Designing a minibinder against an actinomycete M48 family peptidase

A tryptophan sits in a loop of the target, with aspartates close by on either side. It marks the site considered here, which also takes in a second tryptophan, a stretch of loop and a helical surface bearing charges of both signs. The target is an M48 family peptidase from Actinomycetota, possibly just one domain of it, and the binder has 74 residues.

Target sequence: MAERPAGPGPAPPAGPDGDPDRTAVYAAETAAAPDGGRRFARFVELERFVGAAMTEPWWEQQFPDAPVSVELHRRSRSATFSAAHVTDDGWDGVIWIRDGSWDMVTVLHELAHVATGSWRDPGRWSAEAGHGPRFVDGLARLWRRHMGLHAYGALRLALTERGVTLDHHGPRSASSV

Starting binder: GESEAERKARLDRENLIILARVFKRGREQGVSDAVLQRLYAIVMGGRTDAPTAKDLRALQRLIQAEYEAMQRAA

In silico complex, binder last:
Amino acid sequence: MAERPAGPGPAPPAGPDGDPDRTAVYAAETAAAPDGGRRFARFVELERFVGAAMTEPWWEQQFPDAPVSVELHRRSRSATFSAAHVTDDGWDGVIWIRDGSWDMVTVLHELAHVATGSWRDPGRWSAEAGHGPRFVDGLARLWRRHMGLHAYGALRLALTERGVTLDHHGPRSASSV
Amino acid sequence: GESEAERKARLDRENLIILARVFKRGREQGVSDAVLQRLYAIVMGGRTDAPTAKDLRALQRLIQAEYEAMQRAA
């Protein structure tokens, strides 16, 4: 059953739906990792993971324009989804992790929202679809890094099966990366 | 499991990495090293230990204000 996200993403950009791949992305994540991957027993473990992930050299190499840091908060178990936000200047992010969803798939989903931020083009984050091609590309990179090649392959397959574009169609196509 | 001392050491290491990235971005925006160091000194107020997250947010705001002033002058 597809749930309508109460979710953290920005207001949709112009267009009929504004965020047309939202449901497909969540479904692909569930198909690729139905148990959610690694689980975190305490909130401090989430804090440690996020801090380490964002400060390793890999993060700066992959997301050089993203917010340098995030504030990590709990969100009520009664909320439907976890959430992320990037400040208007593109420097900082905030992530809310829903109680009951302290797992790797959830954390990487919200980190992907932050990873698509840009201090160089700060309005872009709020103007784009929350689960658009940049989000999906960042999400896949984070799965490869933190969940491994098998999980990454499963995610890419699940996204492709649901018609989600994996690679941005800008000057750098999938064949050139 | 993590002691208070271990937590402080971890956060200090992470915040120094973030500080380096904040400086790099300031330089990419055209803010000179001399100005970046002055803004950092203002934030730290003579303290010599690693910056806190609050210190880093204050520094980022000062760098952004400097950048905006440069754009208005241009």
């Amino acid at each position: 059953m597809a749930e309508r996200p109460a979710g953290p993403g920005p207001a949709p950009p112009a267009g009929p739906d504004g965020d047309p791949d939202r449901t497909a992305v969540y479904a692909a994540e569930t198909a690729a990792a139905p148990d959610g991957g690694r689980r975190f027993a305490r909130f401090v473990e989430l804090e440690r993971f996020v801090g380490a992930a964002m400060t390793e050299p890999w993060w700066e190499q992959q997301f050089p324009d993203a917010p340098v840091s995030v504030e990590l908060h709990r969100r009520s178990r009664s909320a439907t989804f976890s959430a992320a936000h990037v400040t208007d200047d593109g420097w900082d992010g905030v992530i809310w992790i829903r109680d009951g969803s302290w797992d790797m798939v959830t954390v990487l989903h919200e980190l992907a929202h932050v990873a698509t931020g840009s201090w160089r083009d700060p309005g872009r984050w709020s103007a784009e679809a929350g689960h658009g091609p940049r989000f999906v590309d960042g999400l896949a990179r984070l799965w490869r890094r933190h969940m491994g090649l098998h999980a990454y392959g499963a995610l890419r397959l699940a996204l492709t099966e649901r018609g989600v574009t994996l690679d941005h169609h800008g000057p750098r196509s999938a064949s050139s990366v | 499991g993590e002691s208070e001392a271990e937590r402080k050491a971890r956060l200090d290491r992470e915040n120094l990495i973030i500080l380096a990235r904040v400086f790099k971005r300031g330089r990419e925006q055209g803010v000179s090293d001399a100005v970046l160091q002055r803004l950092y000194a203002i934030v730290m107020g003579g303290r010599t230990d690693a910056p806190t997250a609050k210190d880093l947010r204050a520094l980022q705001r000062l760098i952004q204000a400097e950048y905006e002033a440069m754009q208005r002058a241009a």

That tryptophan is the target's Trp91, and its companion is Trp119. The binder lays its first helix across the site, from target Arg48 past Thr55 and Glu60 to the two tryptophans, while its third helix approaches Trp91 and Glu71. Every structure here, and every gain, loss or tie, is an estimate from computation rather than a measurement. Each mutant carries a replacement in the binder and is compared with the reference, meaning the best design so far.

1. Problem: Tell me plainly, does Gln29→Met help or harm binding? Solution: It is predicted to help. Gln29, in the binder's first helix, rests against target Trp119 alone, whereas methionine reaches Trp91 as well. In the third helix, binder Ile63 now meets target Trp91 and binder Gln64 meets target Asp89, although binder Val22 loses touch with target Val68. A flexible, nonpolar side chain probably suits the two aromatic rings better than a polar amide does. This mutant becomes the reference.

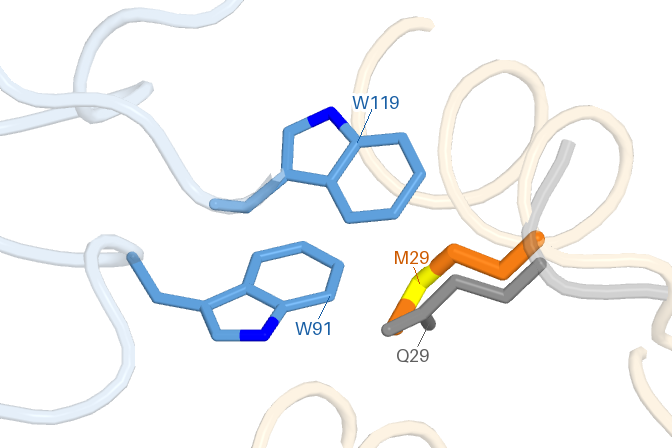
Gln29→Met beside target Trp91 and Trp119, with the old side chain in gray, the new one in orange and the target's residues in blue. Here and below, any dashes link polar atoms that lie close in one sampled model; some don't hold up in repeat predictions, and the text doesn't count them.

2. Problem: Would the Glu28→Pro mutant outcompete the reference for the target? Solution: No, it is predicted to lose. Glu28, in the first helix, lies against target Trp119 and forms a salt bridge with target Arg120. Proline still touches both but has no charge to offer the arginine. It also lacks the backbone NH that a helix uses for hydrogen bonding, so the cost may come from the missing bridge, a strained helix or both. Glu28 stays.

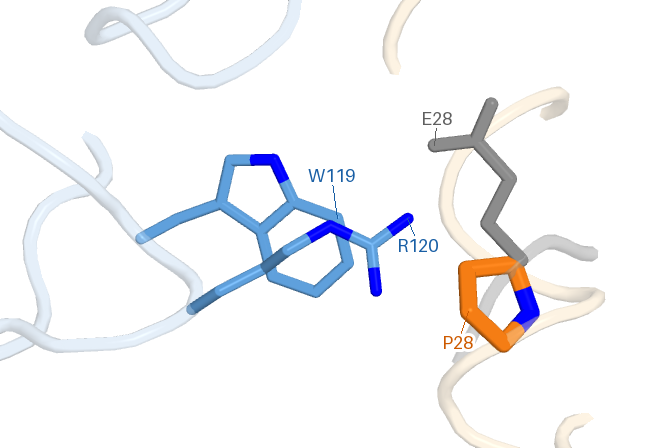
Glu28→Pro with target Trp119 and Arg120.

3. Problem: How does Lys24→Gln affect the binder's recognition of the target? Solution: Predicted recognition suffers badly. Lys24 projects from the first helix to form a salt bridge with target Glu60, and glutamine finds no lasting partner on the target. Binder Val22 regains its contact with target Val68, which is evidently little compensation. Since glutamine is also polar and comfortable in a helix, the likely lesson is that this position needs a positive charge within reach of the glutamate. The reference keeps Lys24.

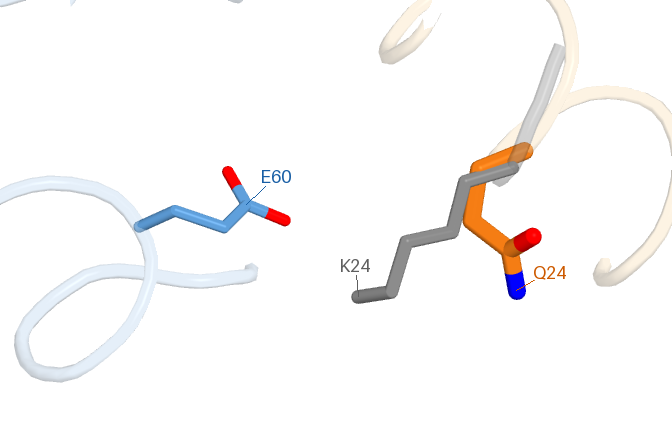
Lys24→Gln with target Glu60.

4. Problem: Is Glu2→Arg a help or a harm to binding? Solution: A harm, by the prediction. Glu2, in the loop at the binder's N terminus, pairs with target Arg48. Arginine in its place holds no steady contact, and binder Arg10 now sits close to the like charge of Arg48. Reversing the charge seems to trade an attraction for a crowd of positive groups, so even this terminal loop appears to contribute. Glu2 is retained.

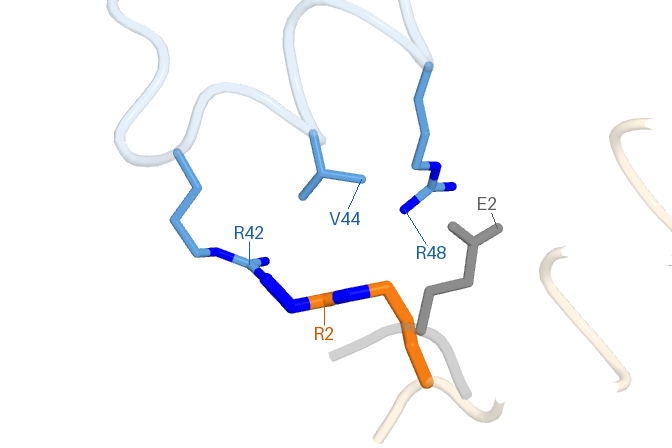
Glu2→Arg with target Arg42, Val44 and Arg48.

5. Problem: Set against the reference, would Gln60→Lys win the target? Solution: Yes, in the model it plausibly would. Binder Gln60, in the third helix, simply leans on target Trp91. Lysine keeps that contact, hydrogen-bonds to target Ser69 and lies against target Asp92, forming a salt bridge with it. Binder Arg25 also gains a hydrogen bond to the backbone of target Gly90. A long hydrocarbon stem with a positive tip looks well matched to a tryptophan beside an aspartate, though one comparison cannot say which new contact matters, if any. The reference now carries Gln29→Met + Gln60→Lys.

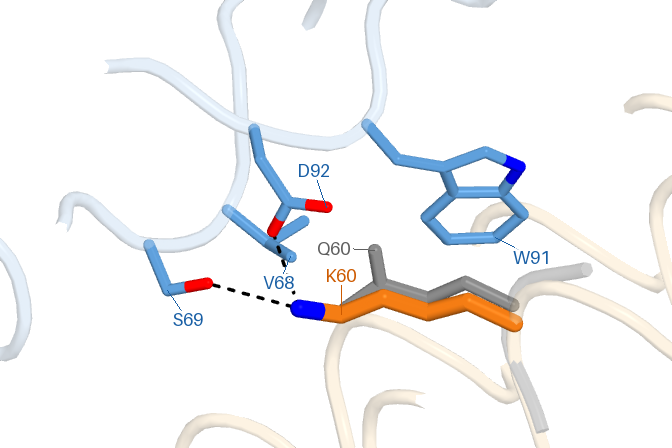
Gln60→Lys with target Val68, Ser69, Trp91 and Asp92.

6. Problem: Can you explain what Arg57→His does to recognition? Solution: Predicted recognition is essentially the same. Arg57, in the third helix, forms a salt bridge with target Glu71 in the starting design, but in the reference it only grazes that residue. Histidine brushes target Asp92 instead, and binder Arg61 picks up a salt bridge with target Asp89. With one marginal contact exchanged for another, position 57 appears to bear little of the load, though the new bridge could mask a small loss. The reference is unchanged.

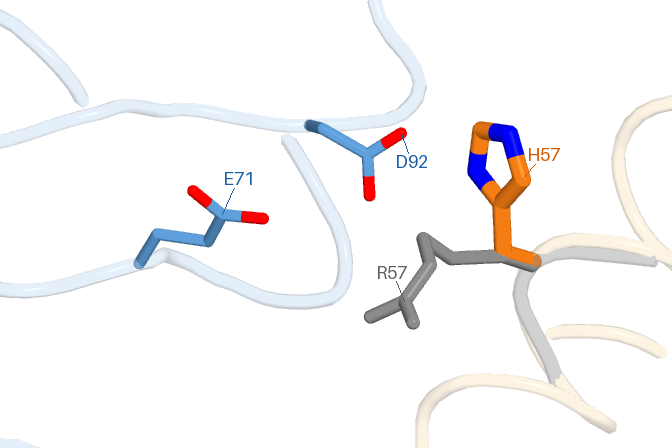
Arg57→His with target Glu71 and Asp92.

7. Problem: In plain terms, does Lys60→Ser help binding or harm it? Solution: Neither, really, according to the prediction. Serine still touches target Trp91 but gives up lysine's hydrogen bond to target Ser69 and its salt bridge with target Asp92. Binder Arg25 loses its bond to target Gly90, while binder Val22 returns to target Val68. The polar contacts that arrived with lysine can therefore go at little apparent cost, a warning against crediting them with the gain in mutant 5. Lys60 remains in the reference.

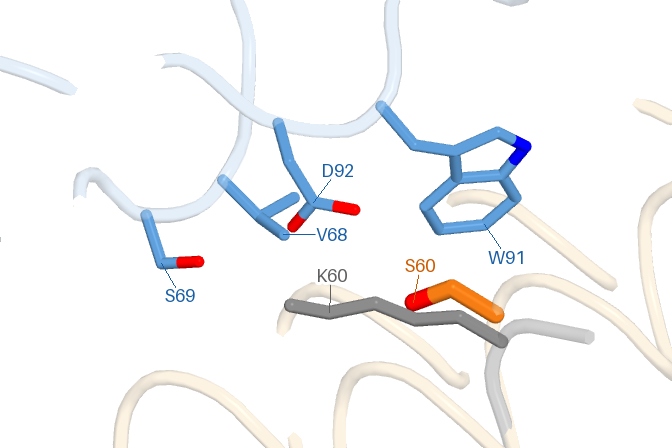
Lys60→Ser with target Val68, Ser69, Trp91 and Asp92.

8. Problem: Would the Arg25→Trp mutant beat the reference to the target? Solution: No, it is expected to lose by a wide margin. Arg25, in the first helix, lies against both target tryptophans and hydrogen-bonds to the backbone of target Ala66 and Gly90. The new ring also touches both tryptophans, along with target Val68, but bonds to the backbone at Pro64 instead. In the third helix, Lys60 gains target Val68 yet no longer rests against target Asp92, and Gln64 leaves target Asp89. A rigid indole probably cannot match arginine's reach between two loops, and its bulk may disturb the neighbors. Arg25 is kept.

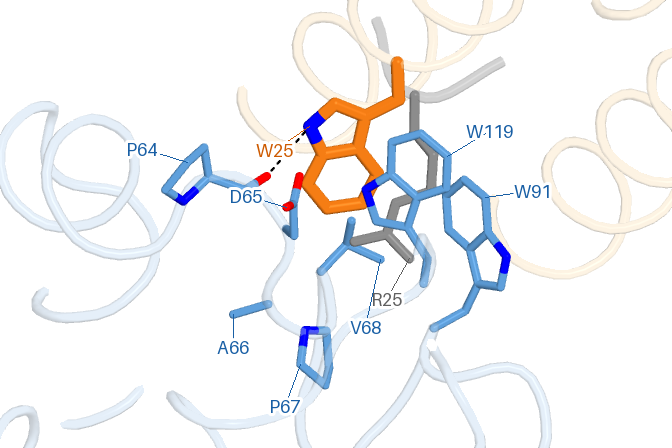
Arg25→Trp with target Pro64, Asp65, Ala66, Pro67, Val68, Trp91 and Trp119.

9. Problem: What is the effect of Lys60→Ala on how well the binder recognizes the target? Solution: Computed recognition looks much the same. Of lysine's partners on the target, alanine keeps Trp91 and drops Ser69 and Asp92, while binder Arg57 comes to rest against Asp92. Lysine, serine and alanine thus perform alike here, and all touch Trp91. So does the original glutamine, which leaves lysine's advantage over it unexplained by the contacts. The reference still has Lys60.

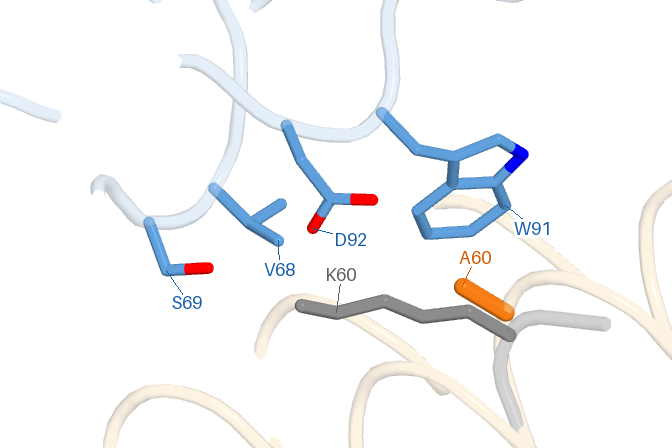
Lys60→Ala with target Val68, Ser69, Trp91 and Asp92.

10. Problem: Does Arg21→Trp work for binding or against it? Solution: The prediction is that it works against it. From the first helix, Arg21 hydrogen-bonds to the backbone of target Met54, Thr55 and Glu56, lies along Thr55 and Glu60, and forms a salt bridge with Glu60. Tryptophan merely rests against target Glu60 and Val68. Binder Ile18 gains target Ser69, and binder Glu28 moves away from the like charge of target Asp65, but these do not make up the difference. The indole presumably cannot replace a guanidinium group that serves both backbone carbonyls and a carboxylate. Arg21 stays.

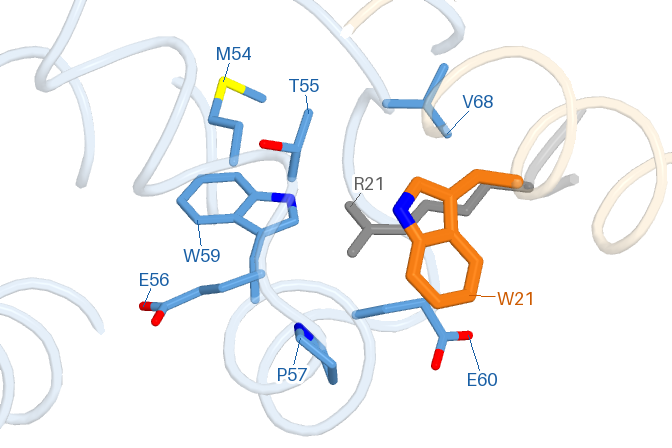
Arg21→Trp with target Met54, Thr55, Glu56, Pro57, Trp59, Glu60 and Val68.

11. Problem: In a contest for the target, would Arg25→Lys displace the reference? Solution: No, the model has it losing. Lysine preserves the positive charge and the contacts with target Trp91 and Trp119, but not the hydrogen bonds to the backbone of target Ala66 and Gly90. Binder Arg21 also loses its hold on target Thr55 and Glu56, while binder Ile18 gains target Ser69. Taken with mutant 8, this suggests that neither charge nor contact with the rings is enough, and that arginine's broad, hydrogen-bonding head matters. The reference keeps Arg25.

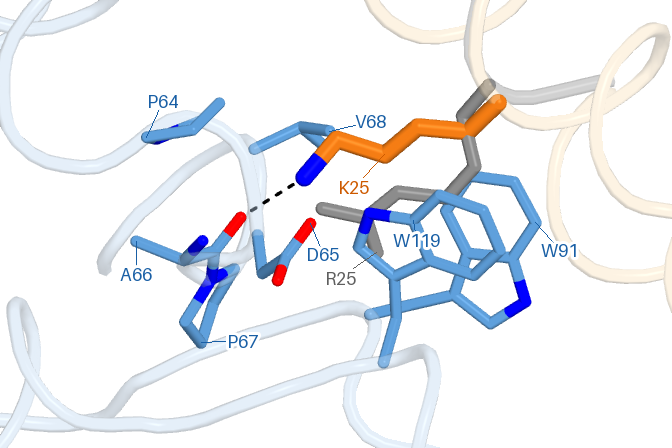
Arg25→Lys with target Pro64, Asp65, Ala66, Pro67, Val68, Trp91 and Trp119.

12. Problem: Could you help me see how Met29→Trp affects recognition? Solution: Recognition is predicted to suffer. Like methionine, tryptophan touches target Trp91 and Trp119, so the list of direct partners offers no explanation. Elsewhere, binder Ile63 parts from target Trp91 and binder Ile18 from target Thr55, although binder Glu28 does escape the like charge of target Asp65. Perhaps the large, stiff ring shifts the binder where methionine can bend to fit. Met29 is retained.

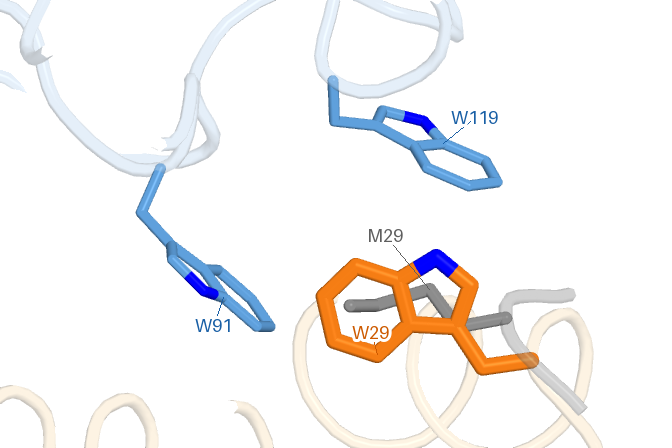
Met29→Trp with target Trp91 and Trp119.

13. Problem: Put simply, is binding helped or harmed by Ile18→Ala? Solution: Harmed, as computed. Ile18, in the first helix, fits against target Thr55 and Val68. Alanine loses Thr55 and makes only glancing contact with target Val68 and Ser69, while binder Arg21 now touches Val68. A methyl group is probably too small to cover the nonpolar surface that isoleucine buries between the threonine and the valine. Ile18 stays.

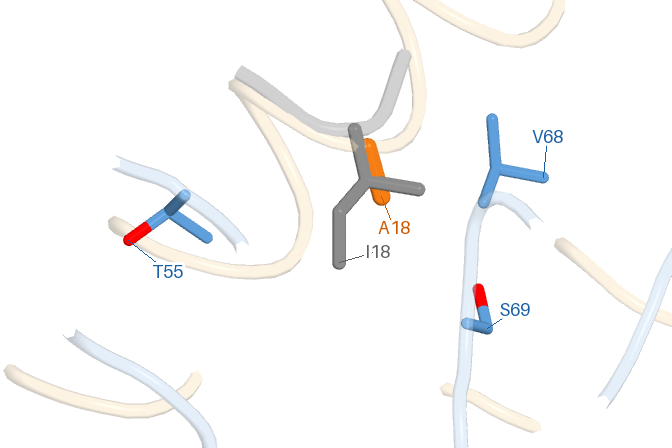
Ile18→Ala with target Thr55, Val68 and Ser69.

14. Problem: Would the Gln64→His mutant outdo the reference in competing for the target? Solution: Plausibly not, as the two are predicted to be evenly matched. Gln64, in the third helix, touches target Asp89 and Trp91 and hydrogen-bonds to the latter. Histidine keeps only the contact with Asp89. That hydrogen bond seems dispensable, perhaps because several other binder residues already surround Trp91. The reference keeps Gln64.

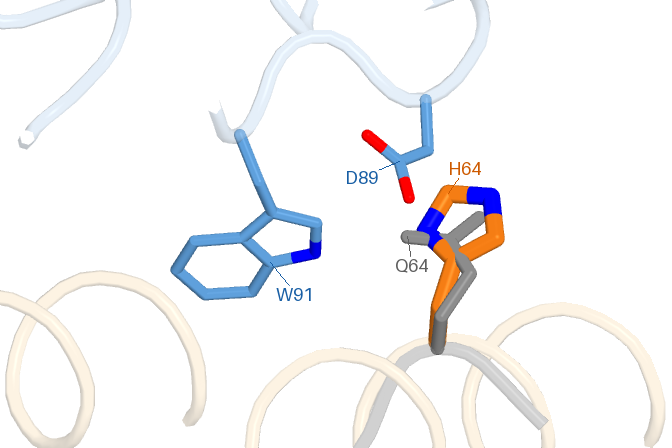
Gln64→His with target Asp89 and Trp91.

15. Problem: I wonder, what does Arg21→Val mean for recognition of the target? Solution: In the prediction, recognition suffers. Valine touches only target Val68, giving up the backbone hydrogen bonds to target Met54, Thr55 and Glu56 and the salt bridge with target Glu60. Binder Lys60 no longer lies against target Asp92, and binder Glu28 again leaves the vicinity of target Asp65. With both a large and a small hydrophobic residue falling short at position 21, the shared cause is probably the loss of arginine's polar network. Arg21 is kept.

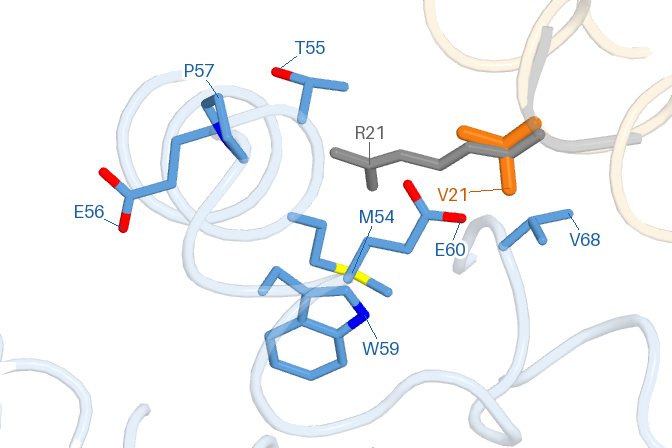
Arg21→Val with target Met54, Thr55, Glu56, Pro57, Trp59, Glu60 and Val68.

The best design is therefore mutant 5, with Gln29→Met + Gln60→Lys. It is predicted to bind far better than the starting design, and its interface is modelled with confidence.

Final binder: GESEAERKARLDRENLIILARVFKRGREMGVSDAVLQRLYAIVMGGRTDAPTAKDLRALKRLIQAEYEAMQRAA

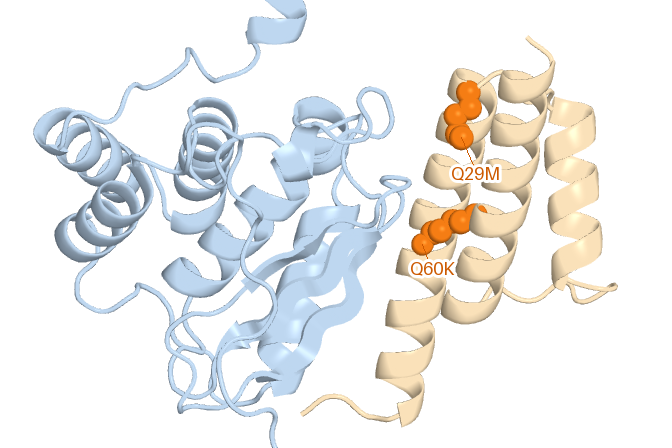
The whole final complex, with the target in pale blue, the binder in pale orange and the side chains that differ from the start as orange spheres.

What, then, does this target want? The predictions favor an interface carried mainly by the binder's first helix. They call for Arg21 against the target backbone from Met54 to Glu56, Lys24 joining it at target Glu60, and Arg25 bonding to the loop backbone beside the two tryptophans. They also favor a sizeable aliphatic side chain at binder position 18 for target Thr55 and Val68, a flexible methionine at 29 for target Trp91 and Trp119, and glutamates at 2 and 28 for target Arg48 and Arg120. The third helix looks more tolerant: lysine is preferred to glutamine at position 60, but serine and alanine do about as well as lysine, and histidine is accepted at 57 or 64. The predictions argue against removing the charge at 24, reversing it at 2, shrinking 18, placing proline at 28, using valine at 21 or lysine at 25, and putting tryptophan at 21, 25 or 29.